# Antibody mutants against a PRC-barrel domain-containing protein

The target is a PRC-barrel domain-containing protein from Ermolyevavirinae.

Target sequence: MNKFKCVASSIRPDRNGNAFTLESIKKFENLEKPILVNYDQSRVVGRVTDAEVVDGKLIVSGELVVDITDLFVAPSFRSIDAYVEPDSDTLVHTNIEVMSYGLTTSHSDYEATPVEFLKED

Starting antibody Fv, numbered sequentially along each chain: VH: EVQLVQSGAEVKKPGESLKISCKGSGYTFEDRNIGWVRQMPGKGLEWMGMIDPEDSKIYYSEKFKVQVTISADKSISTAYLQWSSLKASDTAMYYCARLTSGNAQFILYWGQGTLVTVSS VL: DIVMTQTPLSLSVTPGQPASISCRSSQSLIDSFGQNSLHWYLQKPGQSPQLLIYEDLTRLSGVPDRFSGSGSGTDFTLKISRVEAEDVGVYYCMQHQDYLRTFGQGTKVEIK

Predicted structure:
Amino acid sequence: MNKFKCVASSIRPDRNGNAFTLESIKKFENLEKPILVNYDQSRVVGRVTDAEVVDGKLIVSGELVVDITDLFVAPSFRSIDAYVEPDSDTLVHTNIEVMSYGLTTSHSDYEATPVEFLKED
Amino acid sequence: EVQLVQSGAEVKKPGESLKISCKGSGYTFEDRNIGWVRQMPGKGLEWMGMIDPEDSKIYYSEKFKVQVTISADKSISTAYLQWSSLKASDTAMYYCARLTSGNAQFILYWGQGTLVTVSS
Amino acid sequence: DIVMTQTPLSLSVTPGQPASISCRSSQSLIDSFGQNSLHWYLQKPGQSPQLLIYEDLTRLSGVPDRFSGSGSGTDFTLKISRVEAEDVGVYYCMQHQDYLRTFGQGTKVEIK
Repeated sequence: MNKFKCVASSIRPDRNGNAFTLESIKKFENLEKPILVNYDQSRVVGRVTDAEVVDGKLIVSGELVVDITDLFVAPSFRSIDAYVEPDSDTLVHTNIEVMSYGLTTSHSDYEATPVEFLKED
Repeated sequence: EVQLVQSGAEVKKPGESLKISCKGSGYTFEDRNIGWVRQMPGKGLEWMGMIDPEDSKIYYSEKFKVQVTISADKSISTAYLQWSSLKASDTAMYYCARLTSGNAQFILYWGQGTLVTVSS
Repeated sequence: DIVMTQTPLSLSVTPGQPASISCRSSQSLIDSFGQNSLHWYLQKPGQSPQLLIYEDLTRLSGVPDRFSGSGSGTDFTLKISRVEAEDVGVYYCMQHQDYLRTFGQGTKVEIK
């Protein structure tokens, strides 16, 4: 398993018109969740073992079975409550349930960074 | 304020042509897709298709692909639904709908509906 | 096209009692972001439809908390924990998996 760290998401509105409130994105903190391919529970390729929100950014670390660069770890969640910003049509998620993460080559969050593999392993 | 205002009710005979309109205001018209929904009398909602007014790309439901023409004129912020030859079975309420931006485009704004009656 | 099947097609409910509406799709509605590509709409008598539930379970602002959605993949449920007079109308599920949309047949909710 290859240890990694990255920015998974943020409270900044994304390219697809979605945003988290600070309260909702903090729901990811201190949860360990699997990392999936195509959000398929049978396709587990790692785990997030630590998650923290710092300066509106969801910073995650954990382990992956791959060591390929230029991949992103994106959050998966169910939104329970949201409102729509009138001017932008941005859907602002105010109450969420954390599901998992996805390993992806594409992402919509402007603050997301590619996985950075840690040397100690 | 976002509004979609549709043209008025139509009474037509079979074989006649018809073009109904949906004018959008309160937003940049070409930035959002416009969809059309049919509701036959006493029946449920049917998705007909949508148009991207920026490039005029049209996504028809298979059922309606050869039955109607969807178009738009972004210079006057208007989408259109038209028939070349109406049938009695085209009698229905027709709604236009503005889809939101983003990947899961949904509908917050509907037109008031245009009732089309086709009878001999 | 994806077929959406709603059950029941009609409900007659005593005020204050719960109601449950089921929606089943002919194929999985999970999108590439892990979300269920399904909305719930209400059409009140004489009105245009209105969105209630975004992406299976998300209530939009102004929708009372007695409404809740659930499900995943192919099977979805809309619940009203305590039906009120203003809840009367026809409820539709709608899938939005690709550029295509499909409505369910609708479920008419009436008060006894």

None of these antibodies has been made or assayed, so every structure and outcome is a computed prediction.

## Asparagine in place of heavy-chain Gly102

Q: Heavy-chain Gly102, in CDR-H3, only grazes target Asn16. Is asparagine here likely to harm binding?

A: No, it is predicted to be neutral. Asparagine hydrogen-bonds to the backbone of target Asp89, with no evident net benefit. The starting design remains the parent, the best design so far.

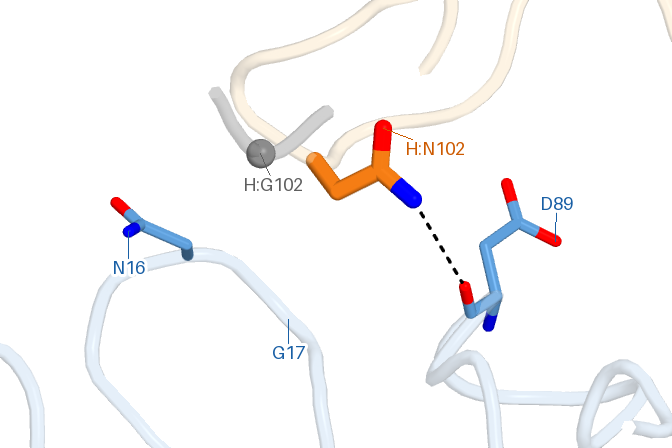
Asparagine (orange) in place of heavy-chain Gly102 (gray), with target Asn16, Gly17 and Asp89 in blue. The close-ups each come from a single predicted structure, whose polar contacts are dashed; the text goes by what most predictions agree on, which may be fewer bonds.

## Histidine in place of heavy-chain Arg98

Q: Heavy-chain Arg98, in CDR-H3, forms a salt bridge with target Asp89. Does histidine make the antibody less effective at binding?

A: Yes, it is predicted to be far less effective, so arginine stays. Histidine cannot be placed reliably in the model. Being shorter and mostly uncharged, it probably cannot sustain the salt bridge.

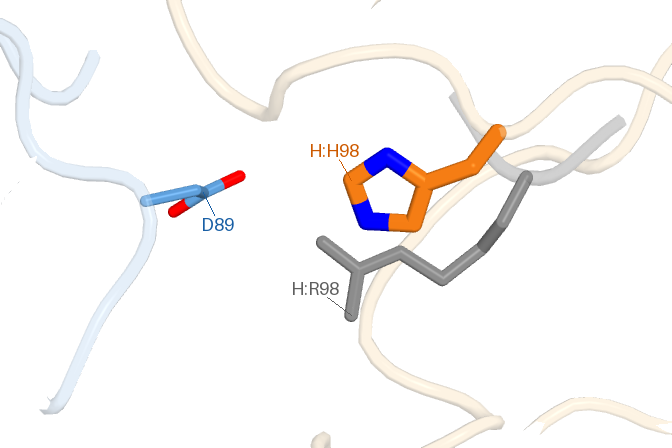
Histidine in place of heavy-chain Arg98, with target Asp89.

## Tryptophan in place of light-chain Phe33

Q: Light-chain Phe33, in CDR-L1, brushes target Asn16. Assume tryptophan is introduced. Is binding predicted to drop?

A: No, it is predicted to stay level, and the parent is unchanged. The larger ring only skims target Tyr39 and Ser108, apparently burying too little surface to matter.

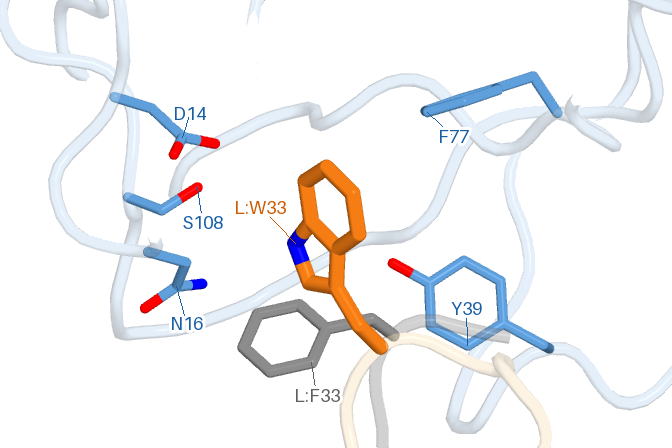
Tryptophan in place of light-chain Phe33, with target Asp14, Asn16, Tyr39, Phe77 and Ser108.

## Threonine in place of light-chain Leu57

Q: Light-chain Leu57, in CDR-L2, rests against target Arg78. Would threonine strengthen the antibody's grip?

A: Yes, the predicted grip is much stronger, and this mutant becomes the parent. Threonine keeps the Arg78 contact and hydrogen-bonds to the backbone of target Ser79. A small polar side chain probably suits this strand's exposed backbone better than leucine does. Elsewhere, light-chain Phe33 gains a backbone hydrogen bond to target Tyr39 and contact with target Ser108.

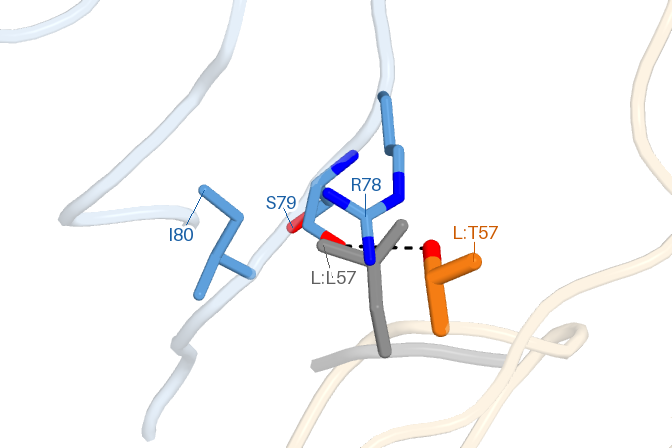
Threonine in place of light-chain Leu57, with target Arg78, Ser79 and Ile80.

## Phenylalanine in place of heavy-chain Leu108

Q: Heavy-chain Leu108, in CDR-H3, lies against target Val84. Would the phenylalanine mutant bind more weakly than the parent, or more strongly?

A: More weakly, the prediction says, so leucine stays. The ring still meets Val84, heavy-chain Asn103 gains contact with target Asn16, and light-chain Thr58 pairs its backbone with target Ser79. These contacts do not explain the loss, though a rigid ring may fit less comfortably.

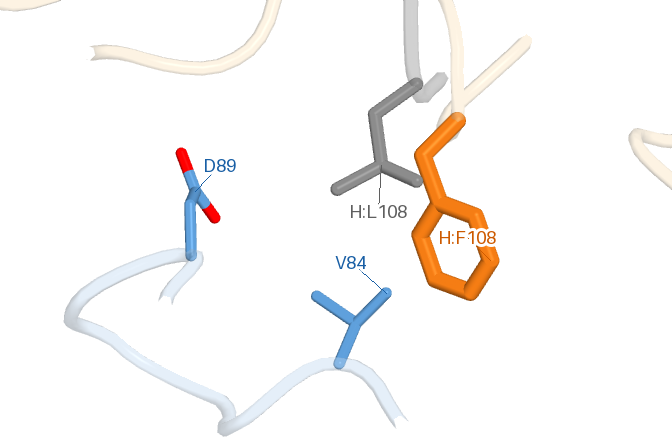
Phenylalanine in place of heavy-chain Leu108, with target Val84 and Asp89.

## Proline in place of heavy-chain Ala104

Q: Heavy-chain Ala104, in CDR-H3, makes glancing contact with target Asn16. Does the proline mutant show enhanced affinity over the parent?

A: Yes, predicted affinity is enhanced, and the mutation is carried forward. Proline has no lasting target contact, but neighboring heavy-chain Asn103 now nestles against Asn16 and forms a backbone-to-backbone hydrogen bond with it. Proline restricts backbone rotation and may hold the loop in a favorable shape. The gain comes despite light-chain Phe33 losing its contacts with target Tyr39 and Ser108.

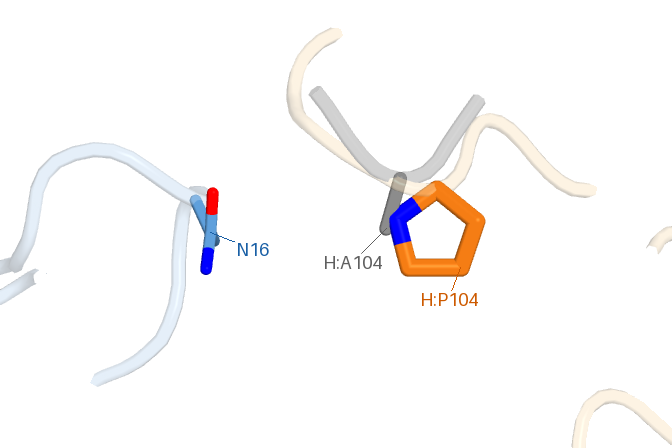
Proline in place of heavy-chain Ala104, with target Asn16.

## Phenylalanine in place of heavy-chain Thr100

Q: Heavy-chain Thr100, in CDR-H3, sits against target Asp89. Is phenylalanine likely to harm binding?

A: Yes, it is predicted to be very harmful, and threonine stays. The ring touches target Gly17, Asp89 and Leu91, and heavy-chain Ser101 and Phe106 gain contacts too. However, heavy-chain Arg32 and Ser101 lose hydrogen bonds to the backbones of target Asp87 and Ser88, respectively. The added bulk probably displaces these neighbors.

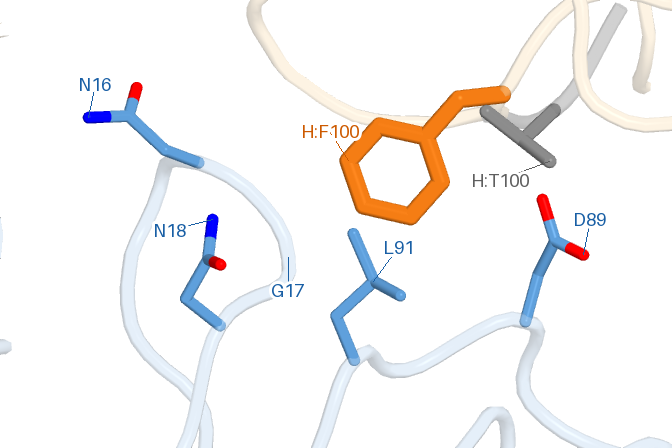
Phenylalanine in place of heavy-chain Thr100, with target Asn16, Gly17, Asn18, Asp89 and Leu91.

## Serine in place of light-chain Thr58

Q: Light-chain Thr58, in CDR-L2, hydrogen-bonds to target Ser79 and fits against Ser79, Asp81 and Ala82 on that strand. Does serine render the antibody less effective at binding?

A: Yes, it is modelled as less effective, so the parent stands. Serine still bonds to Ser79 but loses the packing against Asp81 and Ala82, probably for want of threonine's methyl group. New contacts from heavy-chain Phe106 and light-chain Tyr54 apparently do not compensate.

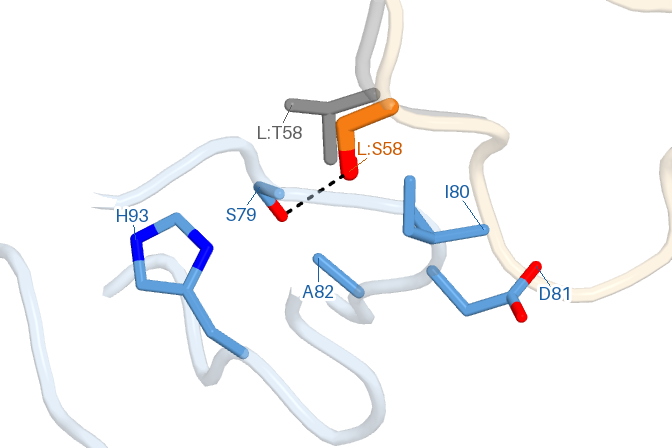
Serine in place of light-chain Thr58, with target Ser79, Ile80, Asp81, Ala82 and His93.

## Tyrosine in place of heavy-chain Arg32

Q: Heavy-chain Arg32, in CDR-H1, forms a salt bridge with target Asp89 and a hydrogen bond to the backbone of target Asp87. Assume tyrosine replaces it. Is binding predicted to drop?

A: Yes, it is predicted to drop, and arginine is kept. Tyrosine scarcely reaches Asp89, and heavy-chain Ser101 loses hydrogen bonds to target Ser88 and Asp89. Removing the positive charge likely loosens this polar network.

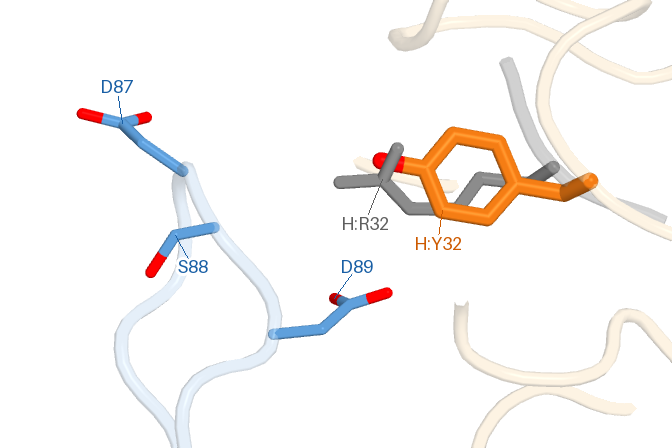
Tyrosine in place of heavy-chain Arg32, with target Asp87, Ser88 and Asp89.

## Lysine in place of heavy-chain Thr100

Q: Heavy-chain Thr100 contacts the negatively charged target Asp89. Would lysine strengthen the grip?

A: No, it greatly weakens the predicted grip and is not kept. Lysine forms no salt bridge with Asp89, instead touching target Leu91 and hydrogen-bonding to the backbone of target Asn16. Heavy-chain Ser101 and Phe106 gain packing, but heavy-chain Asn103 loses its backbone bond to Asn16. The longer side chain seems to disturb the loop's fit.

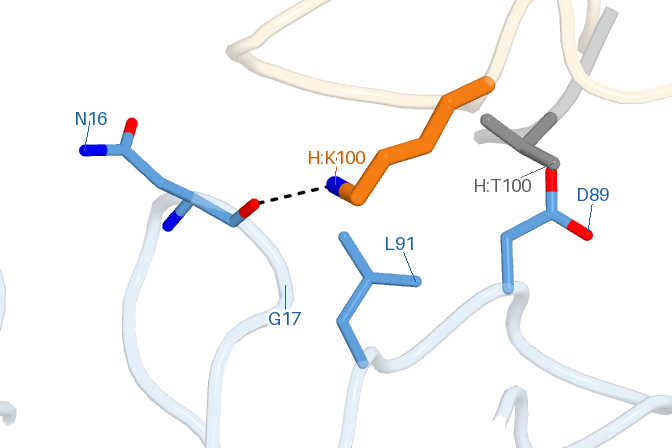
Lysine in place of heavy-chain Thr100, with target Asn16, Gly17, Asp89 and Leu91.

## Histidine in place of heavy-chain Arg98, in the current parent

Q: With light-chain Thr57 and heavy-chain Pro104 present, heavy-chain Arg98 still pairs with target Asp89. Would the histidine mutant bind more weakly than this parent, or more strongly?

A: Far more weakly, by prediction, so arginine remains. Histidine's position is again uncertain, and the two adopted mutations do not appear to offset the probable loss of the salt bridge.

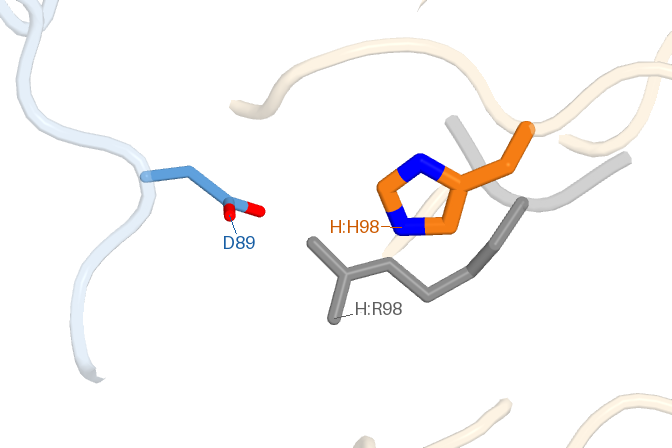
Histidine in place of heavy-chain Arg98, with target Asp89.

## Leucine in place of light-chain Tyr54

Q: Light-chain Tyr54, a framework residue, leans on target Leu91. Does the leucine mutant show enhanced affinity over the parent?

A: Yes, computed affinity is enhanced, making this the new parent. Leucine keeps the Leu91 contact, heavy-chain Phe106 joins it there, and the backbone of heavy-chain Asn103 hydrogen-bonds to target Asn18. The smaller hydrophobic side chain may leave room for CDR-H3 to settle closer.

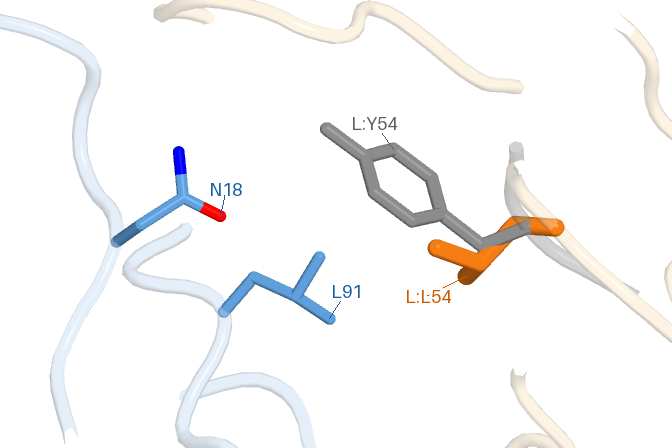
Leucine in place of light-chain Tyr54, with target Asn18 and Leu91.

## Lysine in place of heavy-chain Arg98

Q: Heavy-chain Arg98 retains its salt bridge to target Asp89. Is lysine likely to harm binding?

A: No, it is expected to be neutral, and the parent keeps arginine. Lysine forms the same salt bridge, suggesting that this position needs positive charge with enough reach, which either residue supplies.

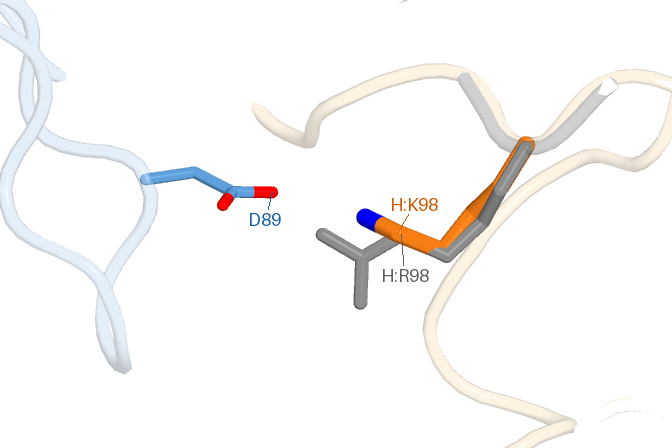
Lysine in place of heavy-chain Arg98, with target Asp89.

## Phenylalanine in place of light-chain Arg59

Q: Light-chain Arg59, in CDR-L2, pairs its backbone with target Ile80 and Ala82 and forms a salt bridge with target Asp81. Does phenylalanine make the antibody less effective at binding?

A: Yes, it is predicted to be far less effective and is set aside. The backbone hydrogen bonds survive, but the salt bridge disappears, which is the likeliest cause. Light-chain Thr58 and Ser61 also lose their packing against target Asp81 and Tyr83, respectively.

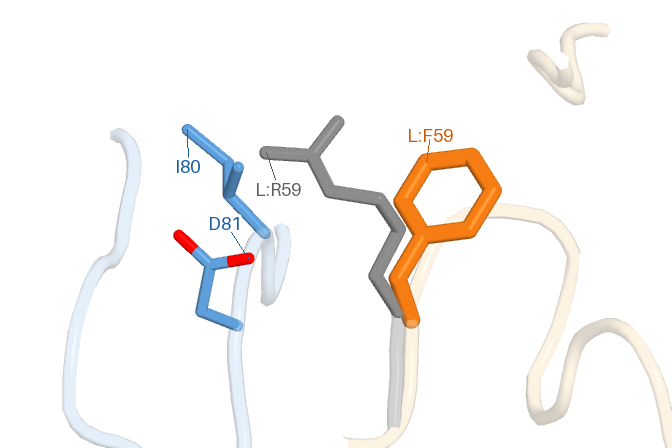
Phenylalanine in place of light-chain Arg59, with target Ile80 and Asp81.

## Histidine in place of heavy-chain Thr100

Q: Heavy-chain Thr100 still rests against target Asp89. Assume histidine is introduced. Is binding predicted to drop?

A: Yes, it is predicted to drop, so threonine stays. Histidine touches Asp89 and hydrogen-bonds to its backbone, and light-chain Thr58 gains a backbone bond to target Ser79. Yet heavy-chain Arg32 loses its hydrogen bond to target Asp87, as does heavy-chain Ser101 to Asp89. Like phenylalanine and lysine, histidine probably crowds its neighbors.

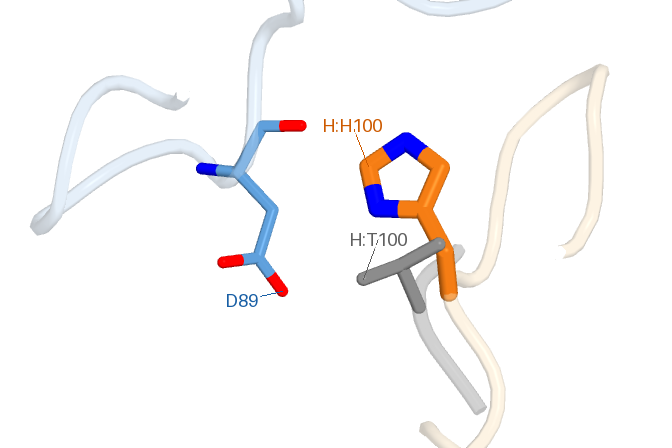
Histidine in place of heavy-chain Thr100, with target Asp89.

## Glycine in place of heavy-chain Ser101

Q: Heavy-chain Ser101, in CDR-H3, hydrogen-bonds through its backbone to target Asp89. Would glycine strengthen the grip?

A: No, predicted binding stays roughly where it is, and serine is retained. Glycine hardly contacts Asp89, and heavy-chain Arg32 loses its bond to target Asp87. These losses seem tolerable, so they probably do not fully explain the drop with histidine at heavy-chain position 100.

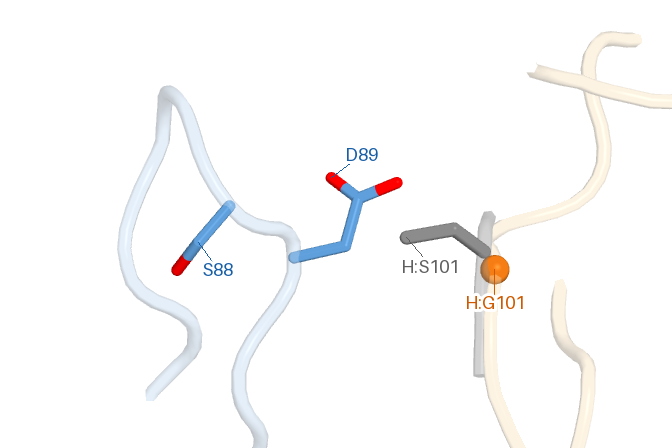
Glycine in place of heavy-chain Ser101, with target Ser88 and Asp89.

## The final design

The best design has threonine in place of light-chain Leu57, proline in place of heavy-chain Ala104 and leucine in place of light-chain Tyr54. It is predicted to bind far better than the start, and its interface is modelled with confidence.

Final sequence: VH: EVQLVQSGAEVKKPGESLKISCKGSGYTFEDRNIGWVRQMPGKGLEWMGMIDPEDSKIYYSEKFKVQVTISADKSISTAYLQWSSLKASDTAMYYCARLTSGNPQFILYWGQGTLVTVSS VL: DIVMTQTPLSLSVTPGQPASISCRSSQSLIDSFGQNSLHWYLQKPGQSPQLLILEDTTRLSGVPDRFSGSGSGTDFTLKISRVEAEDVGVYYCMQHQDYLRTFGQGTKVEIK

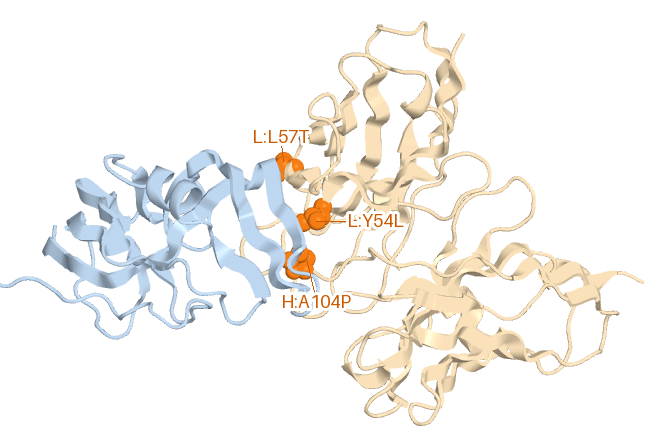
The final complex, with the target pale blue, the antibody pale orange and the mutated side chains as orange spheres.

## What this target wants from a binder

The predictions favor positive charges facing two target aspartates. Asp89 pairs with heavy-chain Arg32 and with arginine or lysine at heavy-chain position 98, while Asp81 pairs with light-chain Arg59.

Along the target strand from Arg78 to Tyr83, they favor threonines at light-chain positions 57 and 58, which both pack and hydrogen-bond, beside backbone pairing from light-chain Arg59 and Ser61. Target Val84 and Leu91 take hydrophobic cover from heavy-chain Phe106, heavy-chain Leu108 and light-chain Leu54. Within CDR-H3, compact threonine is favored at position 100 and proline at 104, the latter perhaps steadying heavy-chain Asn103 against target Asn16.

The predictions argue against removing any of the three salt bridges, enlarging heavy-chain Thr100, trimming light-chain Thr58 to serine, or putting aromatic rings in place of those two leucines. Extra contacts alone are a poor guide, since several mutants gain them while their predicted binding falls.